The target is the THUMP domain of a probable tRNA sulfurtransferase from Sulfurisphaera tokodaii.

Target sequence: KGDFSKLSKVFGIASFSPADVISFSKLQDIVDFVKNKYAEKVKGKKFAIRVRRVGKHNFTSLDAAKVIGSSLYPYSSGVDLENPEIEIHVDIRQDYAYVYDKV

Starting antibody Fv, numbered sequentially along the heavy (H:) and light (L:) chains: VH: EVQLVESGGGLVQPGGSLRLSCAASGFKFKAYQMNWVRQAPGKGLEWVGEIEPESDGGTTHYAESVKGRFTISRDDSKNSLYLQMNSLKTEDTAVYYCARVDTLFSGGLSPNQRKNPWGQGTTVTVSS VL: DIVMTQTPLSLSVTPGQPASISCKSSQSLNLTDGIIELNWVLQKPGQSPQRLIYEASNRDSGVPDRFSGSGSGTDFTLKISRVEAEDVGVYYCMQTRLPPTFGQGTKLEIK

This is the structural model for those sequences.
């Protein structure tokens, strides 16, 4: 885990969580992890999913955002692309992904 | 009110270049994927390409017919989308639309963020 | 690329009569969790395209309830329960996987 509190103070940026690193073989593996990690955190909040993707996959960044967003929506107050109360970031590489959030 | 206004169209010779612009207003442009779609005279709609929000990596994708010749870019500080067209061919003659085309899980978005606005189009004519 | 096939390509309708447009895709448009990546777009004469239906069956804001979309997998239908003069134009189905592709269009005219 990085020293995110130091970085936040120096740059004056919003608070970011440390990233979890997960291995995956299919999109659903990422979806299940993100749902498990964030279902409670999105309760009563507007959220957004930000996906970056590098590599060859049978899905796009937008596909991932749609499926992840759909899985979390029932626990939340809705999606807000412009002014979310919590941003969930998923940085997808060929067979692993970083998952973190910004509040 | 959400608006998209294309500009930069014109007459150009084969092999030439042209840069189209799309000015956006009435929404937080940087939060959205943007698209270019074209329509040749008397023909149907053809997707040209897309650019993702910078928060999603800013990745571009292109129709095979334009790969290597067209480049999509955005300037979020100016709420502007661009299409650089190089090595133009007569078959590139079309009306070019910018669009905020269906980008997200629809059930979770507000009606305003779910909107799918298209600009009025700008005409590119490639002819000798 | 996913091929989108529309039928009919042209349709002439007396006002007040129903209309139905079929769209078939060469591959399923269902995403993993059941999200359907199929839109219907209308281009009225002299105007820019406008989306009518998203995710196969949901009307966009301001679209009259005489328009309805249905279908899943590879077979989709747009229905207009009672055609009005303002409904003239070309209707496209559009799939939203990458790369997005459109059907050939169905021209709706008033008899």
């Amino acid at each position: 885990k990085g020293d995110f509190s130091k970085l936040s103070k120096v740059f004056g940026i919003a608070s970011f969580s440390p990233a979890d690193v997960i291995s995956f073989s299919k999109l659903q593996d990422i979806v299940d992890f993100v749902k498990n990690k964030y279902a409670e955190k999105v309760k009563g909040k507007k959220f957004a999913i930000r996906v970056r993707r590098v590599g060859k996959h049978n899905f796009t960044s937008l596909d991932a955002a749609k499926v992840i967003g759909s899985s979390l929506y029932p626990y939340s107050s809705g999606v807000d692309l412009e002014n979310p109360e919590i941003e969930i970031h998923v940085d997808i590489r060929q067979d692993y992904a970083y998952v973190y959030d910004k509040v | 009110e959400v608006q998209l206004v294309e500009s930069g169209g014109g007459l150009v010779q084969p092999g030439g270049s042209l840069r189209l612009s799309c000015a956006a207003s009435g929404f937080k442009f940087k939060a959205y994927q943007m698209n270019w779609v074209r329509q040749a005279p008397g023909k149907g709609l053809e997707w040209v390409g897309e650019i993702e929000p910078e928060s999603d990596g800013g990745t571009t994708h292109y129709a095979e017919s334009v790969k290597g010749r067209f480049t999509i870019s955005r300037d979020d500080s100016k709420n502007s989308l661009y299409l650089q067209m190089n090595s133009l061919k007569t078959e590139d003659t079309a009306v070019y639309y910018c669009a905020r085309v269906d980008t997200l899980f629809s059930g979770g978005l507000s009606p305003n963020q779910r909107k799918n606005p298209w600009g009025q189009g700008t005409t590119v004519t490639v002819s000798s | 690329d996913i091929v989108m096939t529309q039928t009919p390509l042209s349709l002439s309708v007396t006002p007040g009569q129903p209309a139905s447009i079929s769209c078939k895709s060469s591959q399923s448009l269902n995403l993993t969790d059941g999200i359907i990546e199929l839109n219907w777009v209308l281009q009225k004469p002299g105007q820019s395209p406008q989306r009518l239906i998203y995710e196969a069956s949901n009307r966009d804001s301001g679209v009259p309830d005489r328009f309805s979309g249905s279908g899943s997998g590879t077979d989709f239908t747009l229905k207009i329960s009672r055609v009005e003069a303002e409904d003239v134009g070309v209707y496209y189905c559009m799939q939203t996987r990458l790369p997005p592709t459109f059907g050939q269009g169905t021209k709706l005219e008033i008899k």

All structures and all effects of sequence changes described here are computed predictions, not measurements.

## Mutant 1: H:Phe27 to Arg

Honestly, the H:Phe27 to Arg mutant looks like a large step backward in predicted binding. This CDR-H1 position only grazes target Glu82 with either side chain, so the damage seems indirect. Neighbouring H:Lys28 loses its backbone hydrogen bond to target Glu82 while gaining a bond to target Asn83, and CDR-H3 gives up contacts with target Leu81 and Ser70. The phenylalanine probably supports the shape of CDR-H1 in a way that a charged side chain cannot.

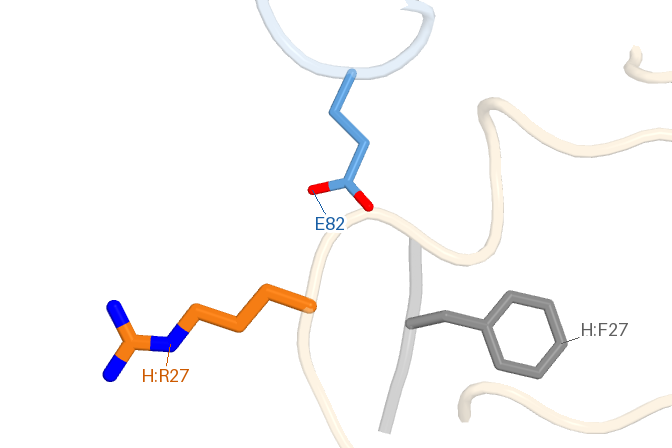
H:Phe27 to Arg beside target Glu82, with the old side chain in gray, the new one in orange and the target in blue. The close-ups each come from a single predicted structure, whose polar contacts are dashed; only those that persist from model to model count as bonds in the text.

## Mutant 2: H:Tyr32 to Ile

Carrying H:Tyr32 to Ile, the modelled complex appears less stable than the baseline. In CDR-H1, the tyrosine lies against target Leu81 and Glu82 and hydrogen bonds to the glutamate. Isoleucine touches both but cannot make that bond. The pose shifts, and although H:Arg100 gains a salt bridge to target Glu82, H:Asp56 loses its bond to the backbone of target Val51. Hydrophobic contact alone seems insufficient here.

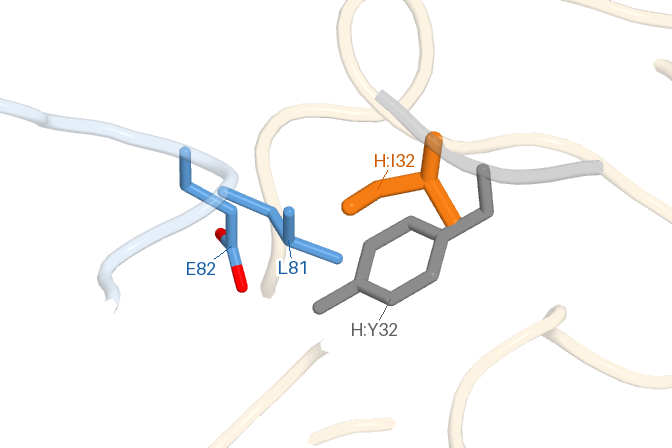
H:Tyr32 to Ile, with target Leu81 and Glu82.

## Mutant 3: L:Glu37 to Lys

Predicted binding with L:Glu37 to Lys worsens. This CDR-L1 glutamate forms a salt bridge with target Lys66 while sitting near the like charge of target Asp63. Lysine reverses the arrangement, pairing with the aspartate and facing the lysine. The trade is evidently uneven, perhaps because L:Leu31 also loses touch with target Lys66, as does H:Ala31 with target Glu82.

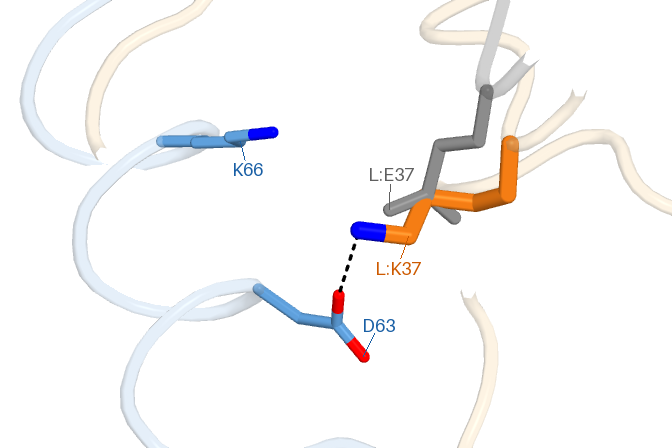
L:Glu37 to Lys, with target Asp63 and Lys66.

## Mutant 4: H:Phe105 to Thr

Compared with the baseline, the binder carrying H:Phe105 to Thr shows essentially no change in predicted affinity. The CDR-H3 phenylalanine stretches along a target helix, over Lys66, Gly69, Ser70 and Tyr73, of which threonine reaches only Ser70. The contacts would suggest a loss, so the ring may contribute less than its footprint implies. The baseline keeps phenylalanine.

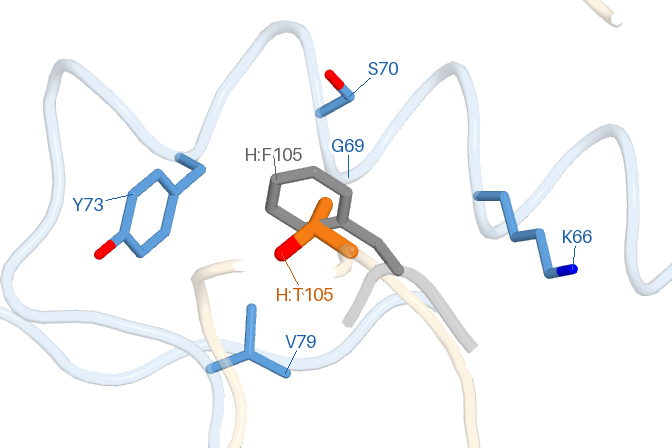
H:Phe105 to Thr, with target Lys66, Gly69, Ser70, Tyr73 and Val79.

## Mutant 5: H:Ala31 to Asn

With H:Ala31 to Asn, the complex is predicted to form less readily. Alanine in CDR-H1 rests against target Leu81 and Glu82. Asparagine instead meets target Arg50 and hydrogen bonds to the backbone of target Leu81, while the backbone bond between H:Gly108 and target Val79 disappears. The new bond may not repay that loss and the cost of taking an amide out of water.

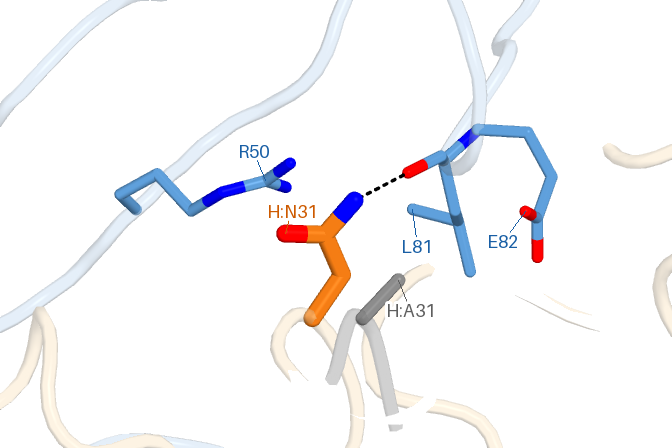
H:Ala31 to Asn, with target Arg50, Leu81 and Glu82.

## Mutant 6: H:Ala31 to Tyr

The computed verdict on H:Ala31 to Tyr is improved binding. Where alanine touches target Leu81 and Glu82, tyrosine spans from Glu82 to Arg50 on a target strand. A flat ring plausibly suits the aliphatic stems of these charged side chains. Elsewhere, H:Glu52 gains a hydrogen bond to target Ser61, and H:Lys28 trades its bond to the backbone of target Glu82 for one to target Asn83. This mutant becomes the baseline.

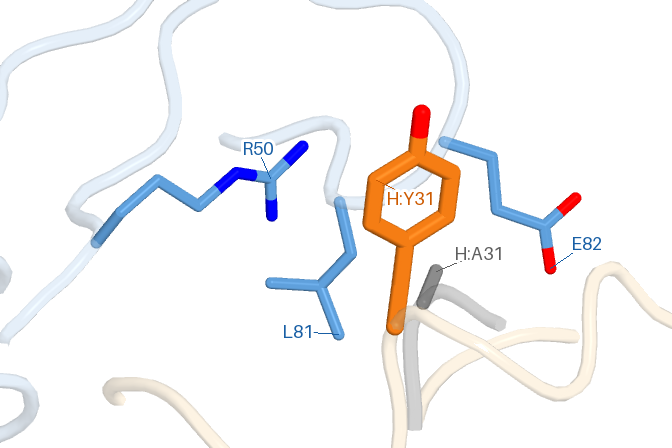
H:Ala31 to Tyr, with target Arg50, Leu81 and Glu82.

## Mutant 7: H:Glu54 to Arg

The H:Glu54 to Arg mutant honestly looks like a wash in the predictions. In the baseline, this CDR-H2 glutamate only brushes target Arg52, and arginine finds no lasting partner. Tolerance of a charge reversal suggests that the position contributes little, and the substitution is not kept.

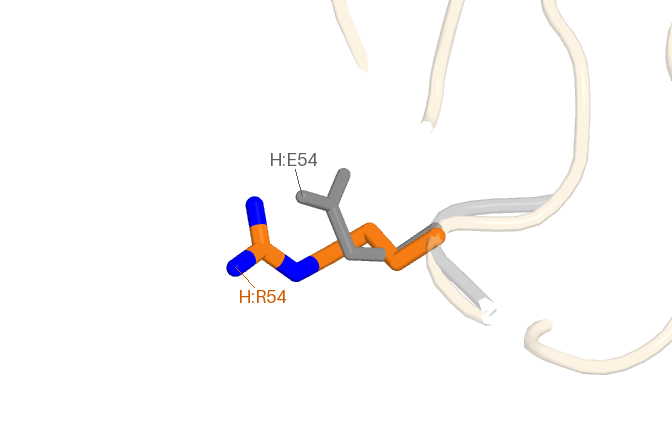
H:Glu54 to Arg, with no target residue near enough to be drawn.

## Mutant 8: L:Leu31 to Lys

With L:Leu31 to Lys in place, the modelled complex appears less stable than the baseline. The CDR-L1 leucine sits against Asp63 and Val67 on the target helix. Lysine might be expected to pair with that aspartate, but it hardly reaches it and gives up the valine. The bond from H:Glu52 to target Ser61 also goes. This spot seems to favor nonpolar contact over a complementary charge.

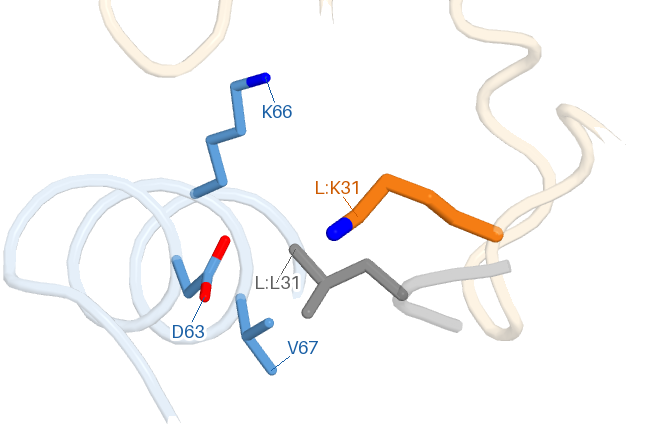
L:Leu31 to Lys, with target Asp63, Lys66 and Val67.

## Mutant 9: H:Phe105 to Trp

Predicted binding with H:Phe105 to Trp holds. The larger ring covers target Lys66, Ser70 and Tyr73, just as phenylalanine does in this baseline. Together with the threonine result, this suggests a permissive position where size matters little. Phenylalanine stays.

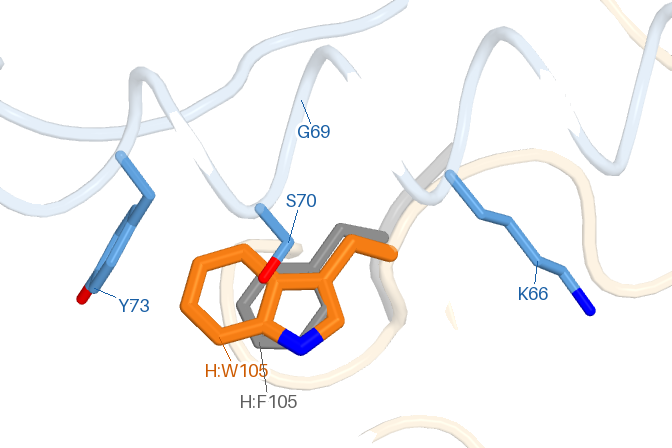
H:Phe105 to Trp, with target Lys66, Gly69, Ser70 and Tyr73.

## Mutant 10: H:Leu104 to Gly

Relative to the baseline, the binder carrying H:Leu104 to Gly shows a gain in predicted affinity. The CDR-H3 leucine occupies a hydrophobic patch formed by target Ile49, Ala65, Val79 and Leu81, whereas glycine only skims target Leu62 and Lys66. Other parts of the loop engage instead: H:Asp102 meets target Leu62 and forms a salt bridge with target Lys66, and H:Gln113 reaches target Glu82.

Removing a well-surrounded leucine would usually be costly. Here, less bulk or more backbone freedom may let the whole loop settle better. H:Gly104 joins H:Tyr31 in the baseline.

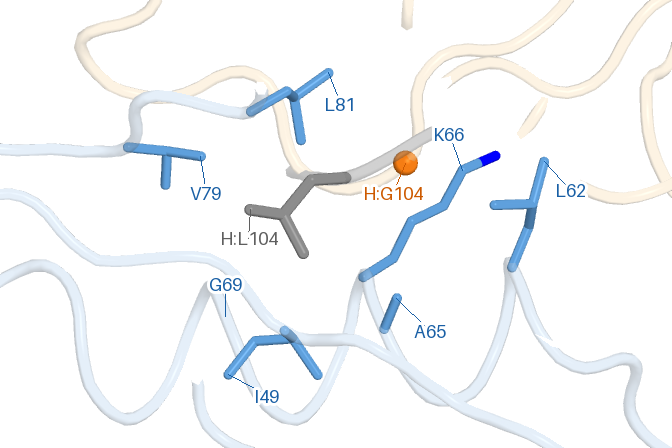
H:Leu104 to Gly, with target Ile49, Leu62, Ala65, Lys66, Gly69, Val79 and Leu81.

## Mutant 11: H:Gly107 to Pro

After H:Gly107 to Pro, the complex is expected to form about as readily as before. In this baseline, the CDR-H3 glycine makes a backbone-to-backbone hydrogen bond with target Val79. Proline loses it and has only a glancing contact with target Tyr73, but H:Gly108 takes over the bond. That handover probably explains the tolerance. The baseline keeps glycine.

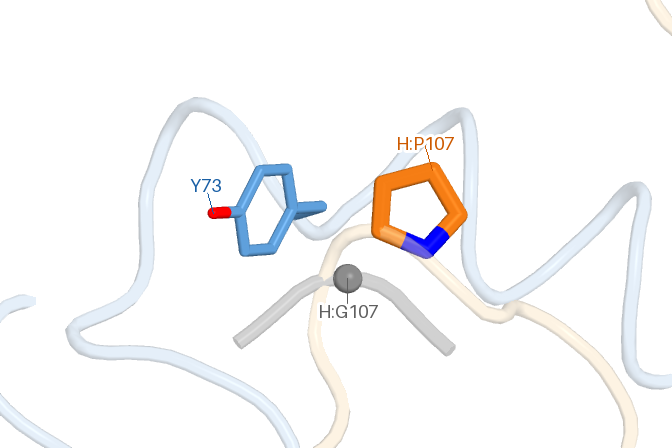
H:Gly107 to Pro, with target Tyr73.

## Mutant 12: H:Tyr31 to Phe

The verdict on H:Tyr31 to Phe is unchanged predicted binding. Both rings lie against target Arg50 and Glu82, so the hydroxyl appears dispensable. Since alanine and asparagine fare worse here, the aromatic ring is the likely source of the benefit. Tyrosine is retained.

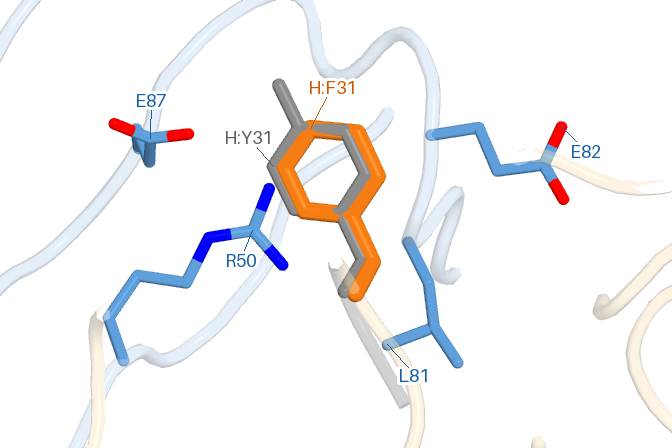
H:Tyr31 to Phe, with target Arg50, Leu81, Glu82 and Glu87.

## Mutant 13: H:Lys28 to Asp

Frankly, the H:Lys28 to Asp mutant looks like a draw in predicted binding. Aspartate loses the hydrogen bond to target Asn83 but still touches target Glu82 and bonds to it through the binder's backbone. This CDR-H1 position seems to work mainly through its main chain, which would explain its indifference to charge. Lysine remains.

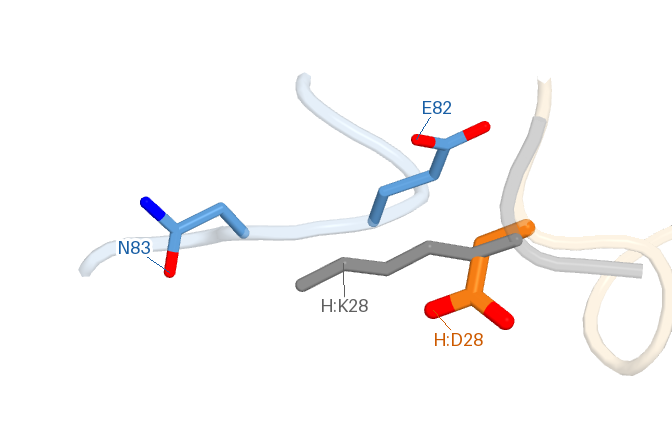
H:Lys28 to Asp, with target Glu82 and Asn83.

## Mutant 14: H:Gln113 to Arg

Carrying H:Gln113 to Arg, the modelled complex appears far less stable than the baseline. This CDR-H3 glutamine hydrogen bonds to target Asp80 and the backbone of target Leu81, nestling against that leucine and target Glu82. Arginine makes no persistent contact despite the nearby acids. H:Asp102 also loses target Leu62 and Lys66, and H:Phe105 loses target Ser70. A compact amide that can both donate and accept hydrogen bonds seems to fit this target loop much better.

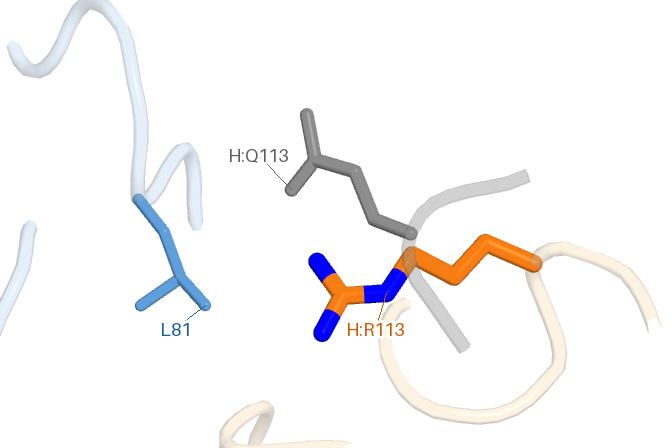
H:Gln113 to Arg near target Leu81, with the old binder laid onto the new pose.

## Mutant 15: H:Asp102 to Ala

Predicted binding with H:Asp102 to Ala improves. The CDR-H3 aspartate touches target Leu62 and pairs with target Lys66, while alanine makes only faint contact with target Leu62 and Leu81. However, L:Glu55 in CDR-L2 picks up the salt bridge, H:Gly108 gains a backbone bond with target Val79, and H:Tyr31 reaches target Leu81.

These gains apparently outweigh the contacts that H:Phe105 loses with target Lys66 and Val79, and H:Gln113 with target Glu82. Removing a charge from beside hydrophobic side chains may also help. H:Ala102 is carried into the baseline.

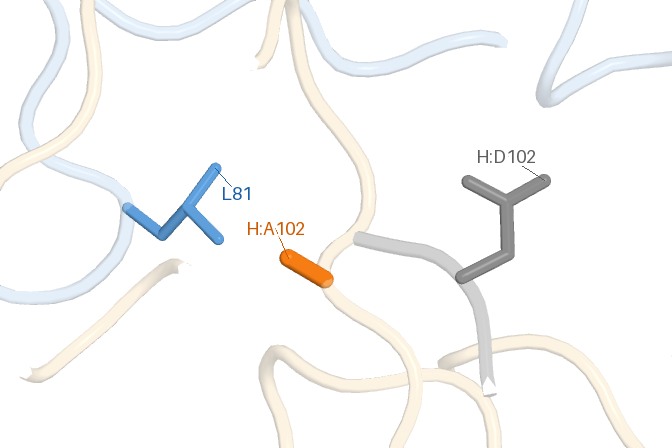
H:Asp102 to Ala near target Leu81, with the old binder superimposed on the new pose.

## Mutant 16: H:Gln113 to Lys

Against the baseline, the binder carrying H:Gln113 to Lys shows a large loss of predicted affinity. Lysine forms a salt bridge with target Asp80 but gives up glutamine's contact with target Leu81, including the bond to its backbone. The pose shifts, parting H:Leu109 from target Val79, L:Leu31 from target Asp63 and L:Ile35 from target Val67. Neither the charge pair nor added contacts from H:Phe105 appear to replace the amide's fit.

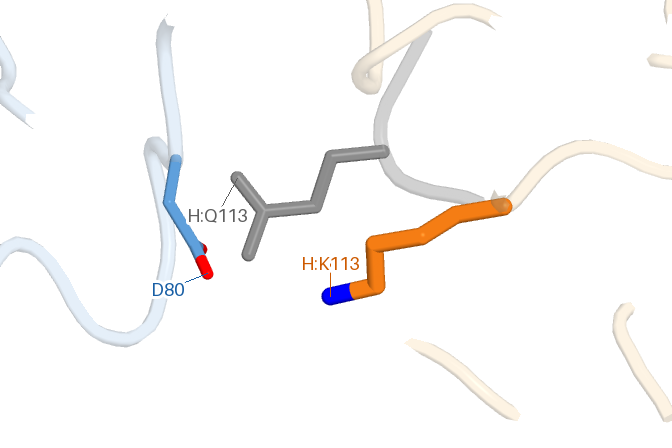
H:Gln113 to Lys near target Asp80, with the old binder overlaid on the new pose.

## Mutant 17: H:Gln113 to Arg alongside H:Ala102

With H:Gln113 to Arg, now on the baseline containing H:Ala102, the complex is predicted to form far less readily. Arginine again loses the bonds to target Asp80 and Leu81 and finds no stable partner. H:Gly108, H:Leu109 and L:Glu55 lose their respective links to target Val79, Leu81 and Lys66. Gains elsewhere, including a salt bridge from H:Glu54 to target Arg52, do not compensate. The same result in both backgrounds points to glutamine as an anchor for CDR-H3.

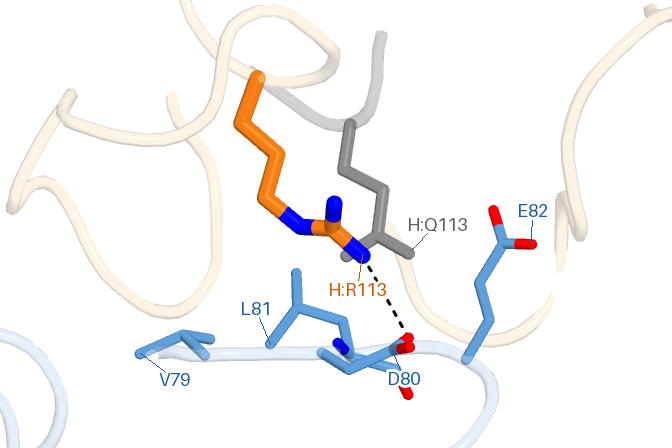
H:Gln113 to Arg, with target Val79, Asp80, Leu81 and Glu82.

## The best design and what the target favors

The best design is mutant 15, which combines H:Ala31 to Tyr, H:Leu104 to Gly and H:Asp102 to Ala. It is predicted to bind far better than the starting design, and its interface is modelled with confidence.

Final sequence: VH: EVQLVESGGGLVQPGGSLRLSCAASGFKFKYYQMNWVRQAPGKGLEWVGEIEPESDGGTTHYAESVKGRFTISRDDSKNSLYLQMNSLKTEDTAVYYCARVATGFSGGLSPNQRKNPWGQGTTVTVSS VL: DIVMTQTPLSLSVTPGQPASISCKSSQSLNLTDGIIELNWVLQKPGQSPQRLIYEASNRDSGVPDRFSGSGSGTDFTLKISRVEAEDVGVYYCMQTRLPPTFGQGTKLEIK

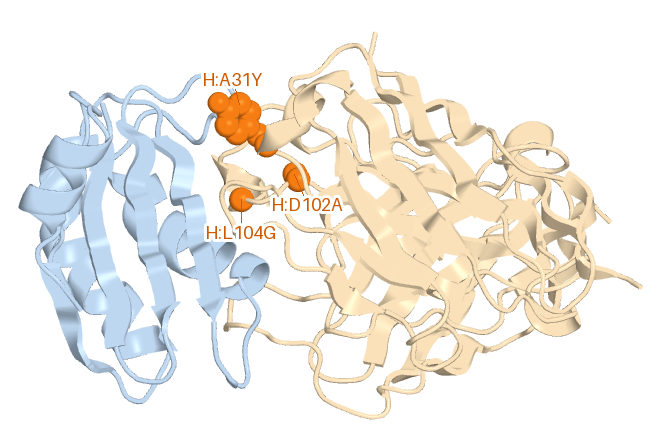
The whole final complex, with the target in pale blue, the binder in pale orange and the side chains that differ from the start as orange spheres.

Above all, the predictions favor a close fit to the target loop from Val79 to Glu82. That means keeping the amide of H:Gln113, the hydrogen-bonding ring of H:Tyr32, and an aromatic residue at H:31, either Tyr or Phe, that reaches target Arg50. The backbone of H:Gly108 and the side chain of H:Leu109 also hold this loop, though neither is tested by substitution. H:Phe27 seems to matter as structural support.

Along the target helix, the predictions favor nonpolar L:Leu31 against target Val67 and Glu over Lys at L:37, with L:Glu55 supplying the final salt bridge to target Lys66. Within CDR-H3, they prefer small, uncharged residues at H:102 and H:104. Positions H:28, H:54, H:105 and H:107 tolerate the substitutions tried but gain nothing from them.

The predictions argue against adding positive charge simply because a target acid is near. Arg or Lys at H:113 and Arg at H:27 are the costliest cases, and Lys at L:31 or L:37 also lowers predicted binding. Ile at H:32 and Asn at H:31 are likewise best avoided.